The binder covers a surface of SsgB, a sporulation-specific cell division protein from Streptomycetaceae, that runs from an exposed strand edge and its neighbouring loops to a helix rich in leucines and acidic residues. All structures and binding changes here come from computational prediction, not measurement.

Target sequence: MLDMELLLPSGEPVTLPTLLSYRSHDPLAVRIVFHTDGDGQVLWAFARDLLAQGLRRPSGQGDVQVWPGAVGAVGHEEVLNLALSSREGTAWLRAPLHGVAEWLERTYRLVPAGRETDGHDLDAELSRLLPGTA

Starting minibinder, 93 residues: GRVSLSGLSPEAESYVMLLFYRLLKRVVREEAGDGIDVNEFFFQYNPFQKETLEDIIYLVSIFLREAGLSEEVVERISRRVYNDMKIFIKAYQ

The two are predicted to dock like this:
């Protein structure tokens, strides 16, 4: 679990305990989970590689955008920015960049880049499910 | 009717998305050759947060147009992927 900052429209940050989750059986995606004051649990799923690329340079053209930030106030810690957009609006989160990077590295040790589908015979499953190919 | 993914268990949805990934790679290669990197679709657009198949296919169509494919090719890919994904979603509900 990492503490992130949610930036309010005023620019005021609010600390938000956030769970990062990765499952080897869902190897393309990562999840972030946090709670708002409204009792709602918020879950966002998006590409693991989007998050990884966002550690180095701005990434994402859809409802999840990730980019490395300027070093925080007084220069103590680099941040990772996340913009999460829905019909209800956009949330701007800032996370500890090195904490996210260490967590991501653990996910890549579990399932290496380029090896995400190696545990499945997806071509065989496509053949089984699709008419005229089985 | 719209085709909802919200009726799938988390495990089923994960597997349906892996099938989508492989299917999209296959169909794009068959219809448009090897010049389009389907991984960029997943990196730059977020298909994992969508509630309906129609929303996912809309994103696919945008990606393919931005890649420079003609409207005829975009429509053909979108229709093939949509029809096959309906089968996957039904099979895992």
């Amino acid at each position: 679990m990492l503490d992130m900052e949610l930036l309010l429209p005023s620019g005021e940050p609010v600390t938000l305990p956030t769970l990062l989750s990765y499952r080897s059986h869902d190897p393309l995606a990562v999840r972030i989970v946090f709670h708002t004051d409204g009792d709602g649990q918020v879950l966002w799923a998006f590409a693991r590689d989007l998050l990884a690329q966002g550690l180095r340079r701005p990434s994402g053209q859809g409802d999840v955008q990730v980019w490395p930030g300027a070093v925080g106030a007084v220069g103590h810690e680099e941040v990772l920015n996340l913009a999460l957009s829905s019909r209800e609006g956009t949330a701007w989160l800032r996370a500890p960049l090195h904490g996210v990077a260490e967590w991501l590295e653990r996910t890549y040790r579990l399932v290496p880049a380029g090896r995400e589908t190696d545990g499945h015979d997806l071509d065989a499953e496509l053949s089984r499910l699709l008419p005229g190919t089985a | 009717g719209r085709v909802s993914l919200s009726g799938l268990s988390p495990e089923a949805e994960s597997y349906v998305m892996l099938l989508f990934y492989r299917l999209l790679k296959r169909v794009v290669r068959e219809e448009a050759g090897d010049g389009i990197d389907v991984n960029e679709f997943f990196f730059q657009y977020n298909p994992f947060q969508k509630e309906t198949l129609e929303d996912i296919i809309y994103l696919v169509s945008i990606f393919l147009r931005e890649a420079g494919l003609s409207e005829e090719v975009v429509e053909r890919i979108s229709r093939r992927v949509y029809n096959d994904m309906k089968i996957f979603i039904k099979a895992y509900q």

Binder helices 1 and 4 lie against target residues H120 to L130, with helix 1 also reaching the target's D26 loop. Helix 2 and the loop after it meet the target strand L43 to A47 and the target loop around Q61. Each step mutates the template, the best binder so far, and is compared with it.

## Step 1: F88I

F88I raises predicted affinity and enters the template. The smaller helix 4 side chain keeps target L129 and L130 but leaves L126, which binder L23 now contacts. Binder L19 also gains target L122, suggesting that helix 1 can settle closer.

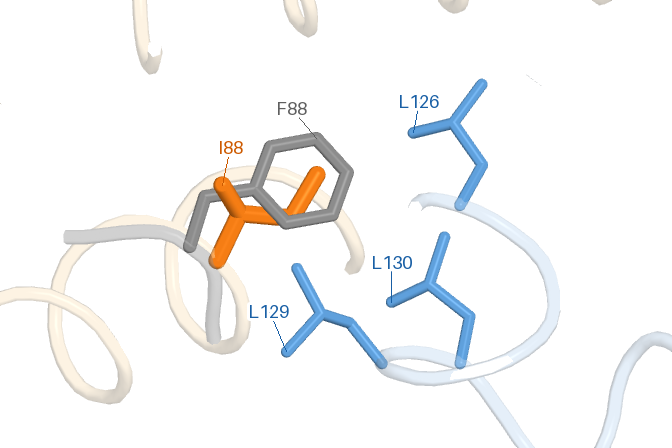
F88I near target L126, L129 and L130, with the old side chain gray, the new one orange and target residues blue. Here and below, any dashes link polar atoms that lie close in one sampled model; some don't hold up in repeat predictions, and the text doesn't count them.

## Step 2: Y45S

With Y45S, computed binding is about the same, and the template stays. This helix 2 tyrosine only grazes target Q61, as serine does G62, so its ring seems to contribute little.

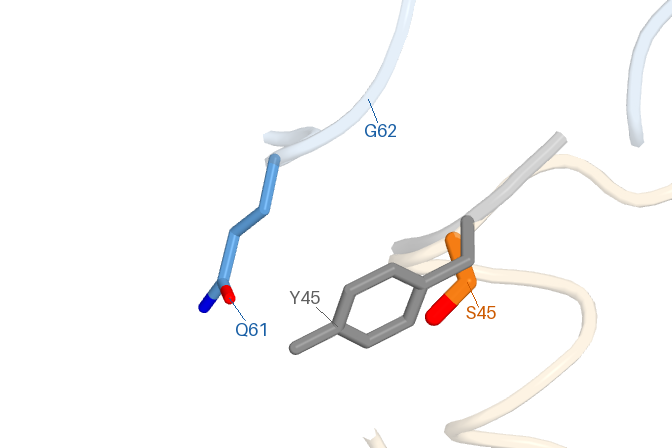
Y45S beside target Q61 and G62.

## Step 3: Y45S+N46L+Q49M

Y45S+N46L+Q49M makes predicted binding much weaker. Binder position 45 remains peripheral, but the nonpolar loop replacements lose hydrogen bonds: N46's to target D63 and the A45 backbone, and Q49's to the target backbone at L43 and A45. Binder Q44 also loses its backbone pairing. Since Y45S alone is neutral, the loop mutations are the likelier cause.

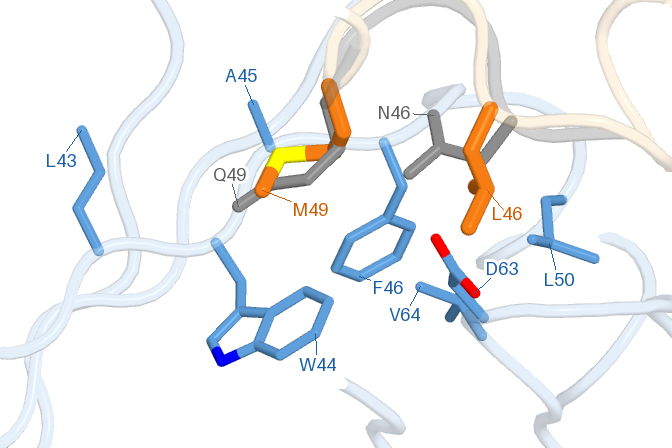
N46L and Q49M with target L43 to F46, D63 and V64.

## Step 4: N46Y

Computed binding goes down with N46Y. Tyrosine packs against target A29, A45 and F46 and hydrogen-bonds to D26, but gives up asparagine's bonds to A45 and D63. Binder S14 and Q44 lose hydrogen bonds too, so the ring probably displaces its surroundings.

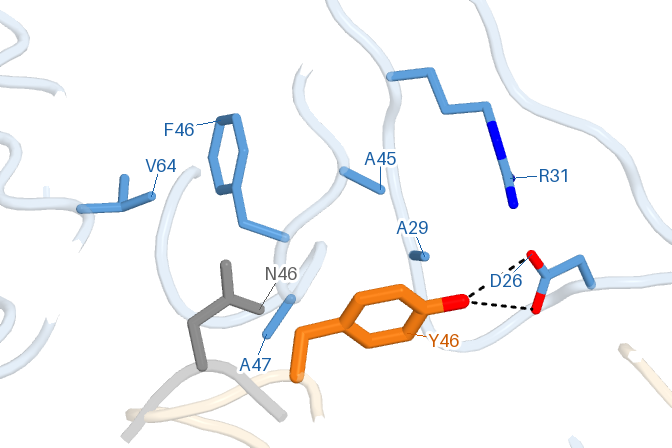
N46Y among target D26, A29, A45 and F46.

## Step 5: L19F

L19F lowers predicted affinity. On helix 1, phenylalanine keeps leucine's contacts with target L122, E125 and L126 and adds L129. However, binder Y15 and L23 lose packing against that same helix, as though the larger side chain props the surfaces apart.

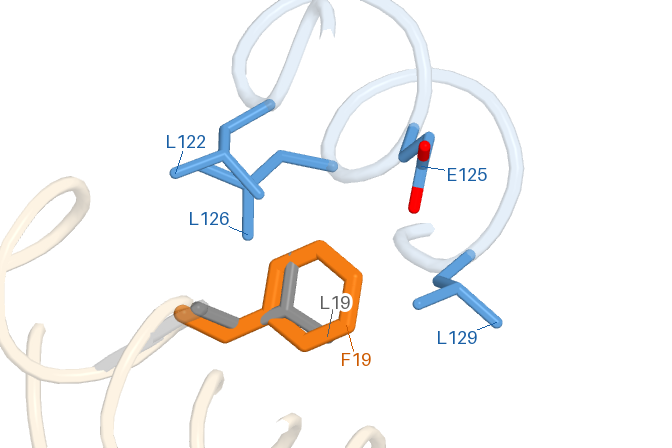
L19F against target L122, E125, L126 and L129.

## Step 6: Q44S

Q44S leaves predicted binding essentially unchanged and is not kept. Serine loses glutamine's hydrogen bond to target G60 and its packing on Q61. Backbone pairing with target Q61 and G62 survives, and may matter more than the side chain at this helix 2 position.

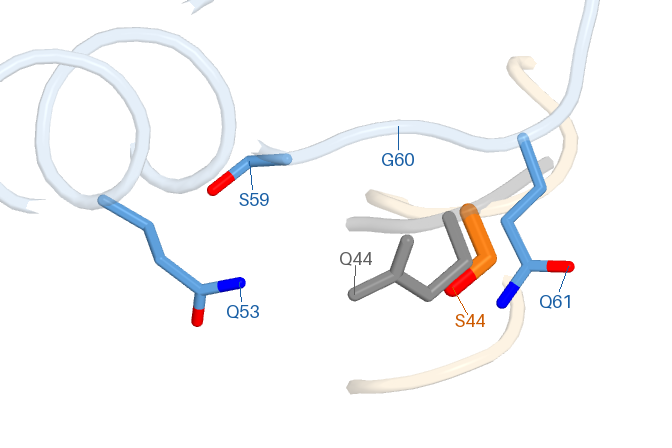
Q44S near target Q53, S59, G60 and Q61.

## Step 7: Y15W+L18Q+Q49L

Predicted affinity is far lower with Y15W+L18Q+Q49L. Tryptophan keeps tyrosine's partners. Binder Q18 gains hydrogen bonds to target H25 and H120 but leaves L28, while binder L49 cannot hydrogen-bond to the strand. Putting a polar amide against target P27 and L122 may be costly, though no mutation is isolated here.

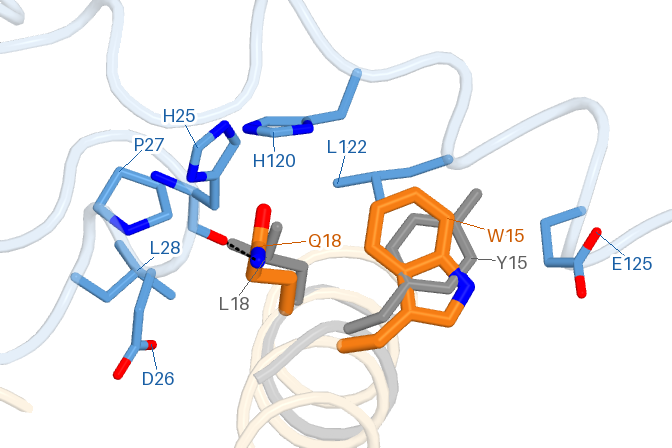
L18Q and Y15W with target H25, P27, L28, H120, L122 and E125.

## Step 8: N46Q

N46Q sends computed binding sharply down. The longer amide bonds to the backbone of target A47 instead of A45 and loses D63, while binder Q44 and Q49 lose bonds to target Q61 and L43, respectively. One extra methylene apparently puts the network out of register.

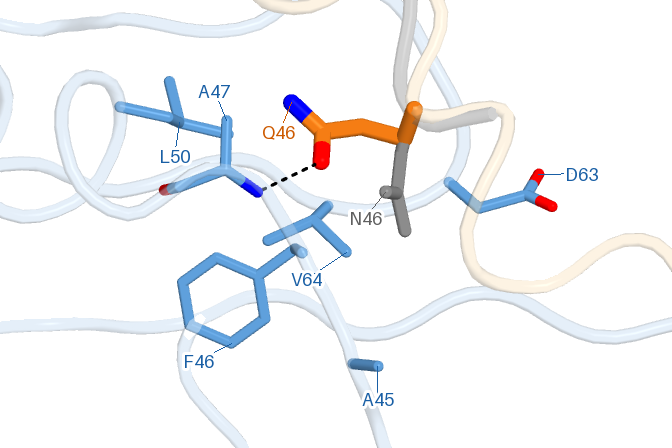
N46Q beside target A45, F46, A47, D63 and V64.

## Step 9: L19W

L19W gives far weaker predicted binding. Leucine fits among target L122, E125 and L126, whereas the tryptophan variant cannot be placed reliably on the target. Crowding is plausible, but there are no dependable contacts to confirm it.

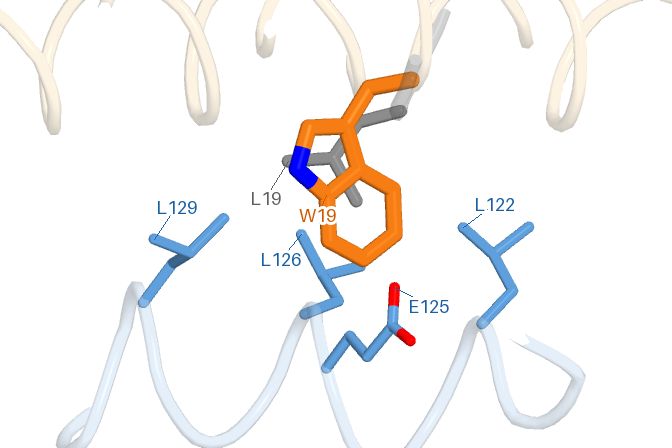
L19W with target L122, E125, L126 and L129.

## Step 10: Y15L+L19W+Q44Y

Together, Y15L+L19W+Q44Y lower predicted affinity. Binder W19 reaches target L129, but L15 gives up most of tyrosine's packing, and binder L18 and R22 lose target L122 and L126, respectively. Binder Y44 keeps backbone pairing with target Q61 but not G62. The smaller residue at 15 may partly accommodate tryptophan, although the effects cannot be separated.

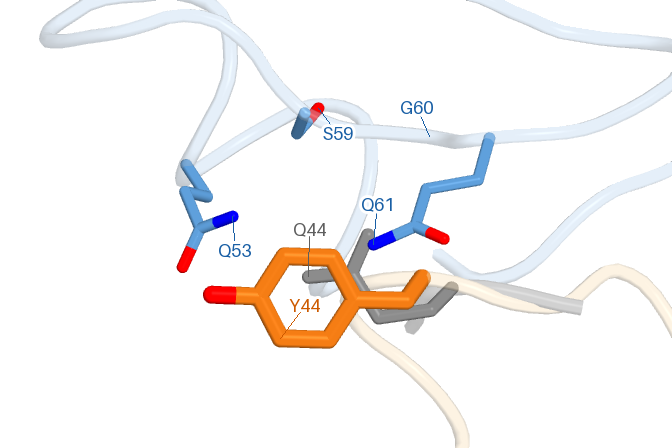
Q44Y near target Q53, S59, G60 and Q61.

## Step 11: S14P

Predicted binding is stronger with S14P, which joins F88I in the template. Proline trades serine's hydrogen bond to target D26 for added packing on H25, while still touching D26. Its rigid ring may also steady this early part of helix 1.

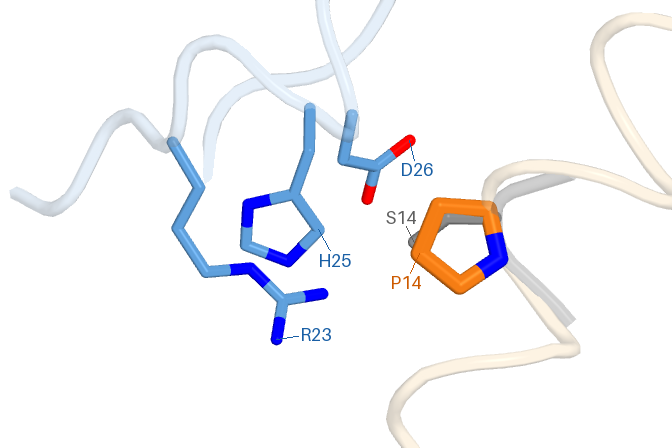
S14P beside target R23, H25 and D26.

## Step 12: R22F+Q49M+D84Y

R22F+Q49M+D84Y brings computed binding down. Binder F22 keeps arginine's packing but loses the salt bridge to target D123, and neighbouring helix 1 residues lose contacts. Binder M49 replaces strand hydrogen bonds with packing, and Y84 reaches target T133. The missing charge pair is a plausible cause, but is not tested alone.

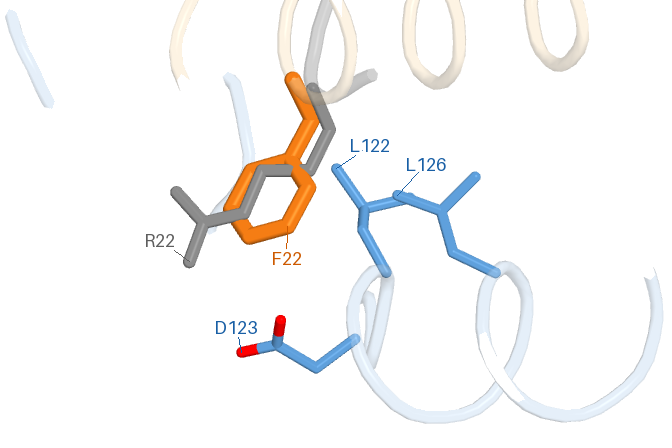
R22F against target L122, D123 and L126.

## Step 13: F48W

Predicted affinity holds about level with F48W, so phenylalanine stays. Either ring reaches from the binder loop to cover target L28, A29 and A45 to A47. Tryptophan's extra bulk finds no new partners, and binder L18 and Q44 lose some contacts.

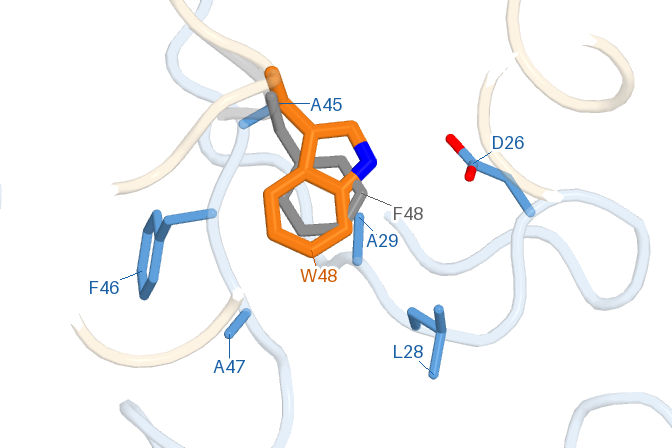
F48W over target L28, A29 and A45 to A47.

## Step 14: R26I

R26I makes no clear difference to computed binding and is not carried forward. Isoleucine loses the salt bridge to target D123 and most of the packing on L126. These contacts seem dispensable, perhaps because binder R22, a helical turn away, still pairs with target D123.

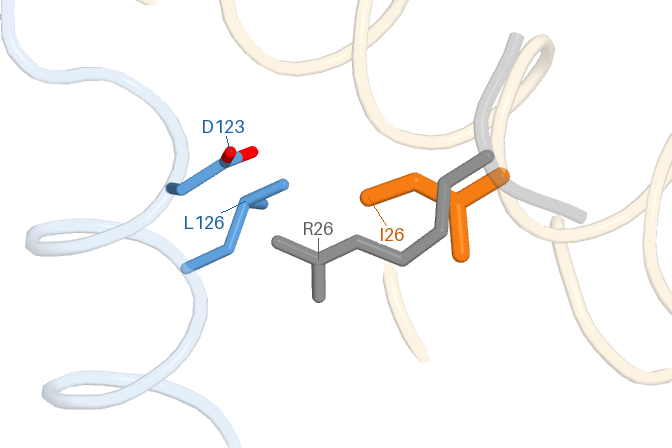
R26I near target D123 and L126.

## Step 15: Q49I

Q49I weakens predicted binding. Isoleucine rests against target W44, A45 and D63 without glutamine's hydrogen bonds to the strand, and binder N46 loses its bond to target D63. A side chain branching so near the backbone may disturb the loop's fit.

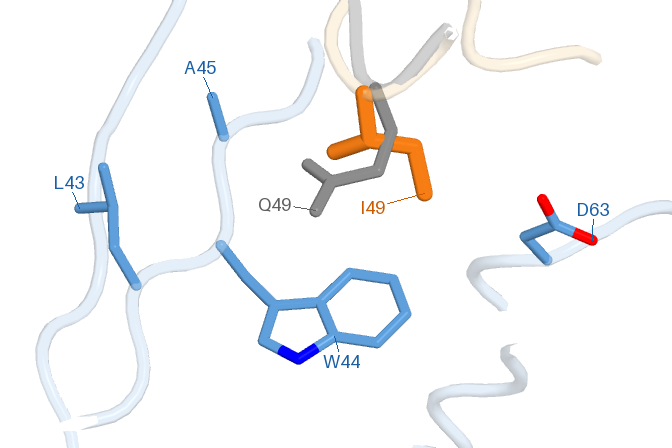
Q49I with target L43, W44, A45 and D63.

## Step 16: Y21Q

After Y21Q, predicted affinity is much the same, and the template is retained. Tyrosine on helix 1 contacts target L28 and T117, whereas glutamine only brushes L28, so this packing appears to add little.

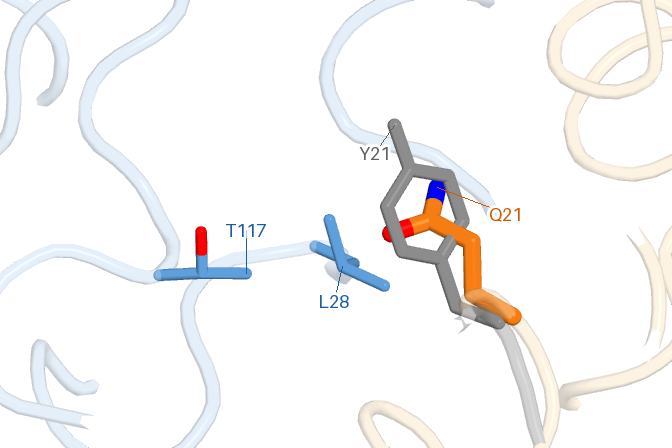
Y21Q beside target L28 and T117.

## Step 17: F43I+Q49M+D84Q

Computed binding goes up with F43I+Q49M+D84Q, and all three enter the template. Binder I43 keeps target D49 and L50 but leaves Q53, while binder N39 and Q44 gain hydrogen bonds to target D49 and Q53, respectively. Binder M49 packs against target W44 and A45 without glutamine's hydrogen bonds, and binder Q84 stays on target L130. The smaller residue at 43 may let helix 2 fit better, but no single mutation can be credited.

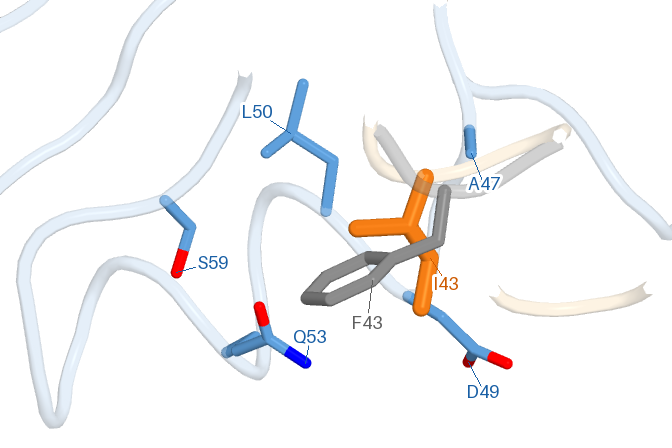
F43I near target D49, L50 and Q53.

## Step 18: R26W+F48R+M49V

With R26W+F48R+M49V, predicted binding is weaker. Binder W26 leaves target D123 and L126 for T133. Binder R48 forms a salt bridge with target D26 but abandons phenylalanine's hydrophobic patch. Binder V49 touches target D63, which again loses its bond to binder N46. Lost aromatic packing and branching at 49 could both contribute.

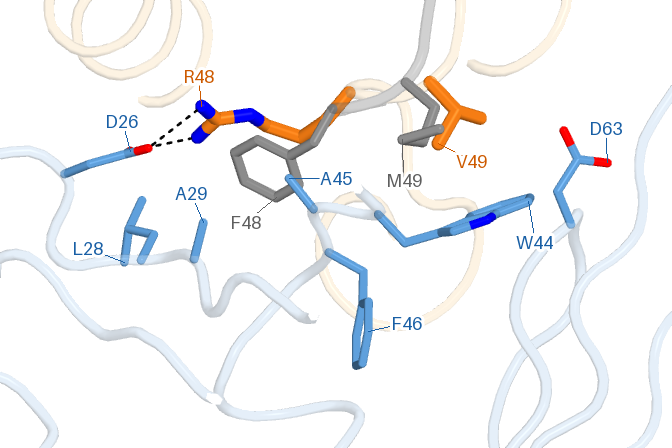
F48R and M49V with target D26, L28, A29, W44 to F46 and D63.

## The final design and what SsgB favors

The best design comes from step 17 and carries S14P+F43I+Q49M+D84Q+F88I. Its predicted binding is far stronger than the starting design's, and its interface is modelled with confidence.

Final sequence: GRVSLSGLSPEAEPYVMLLFYRLLKRVVREEAGDGIDVNEFFIQYNPFMKETLEDIIYLVSIFLREAGLSEEVVERISRRVYNQMKIIIKAYQ

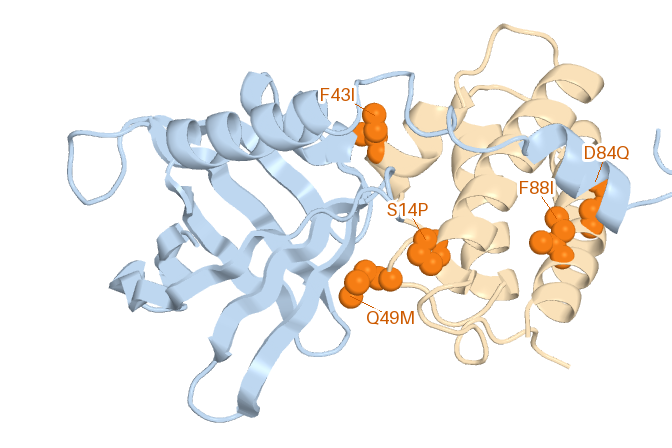
The final complex, with the target pale blue, the binder pale orange and side chains that differ from the start as orange spheres.

Against the target's leucine-rich helix, the predictions favor moderately sized aliphatic side chains: leucine at binder position 19 and isoleucine at 88. Aromatic rings do worse at both. Binder Y15, L18 and R22, the last paired with target D123, look worth keeping, though they are changed only in combinations. Proline is preferred to serine at binder position 14, against target H25 and D26.

At the strand edge, the predictions favor asparagine at binder position 46, whose short amide bridges target A45 and D63, and an aromatic ring at 48. Binder I43, M49 and Q84 are favored as a set, with the backbone of binder residue 44 paired to target Q61 and G62. Binder positions 21, 26, 44 and 45 each tolerate a smaller side chain. The changes to avoid are extra bulk at 19, a larger residue at 46, isoleucine or probably valine at 49, and, more tentatively, polar or charged side chains at 18 and 48.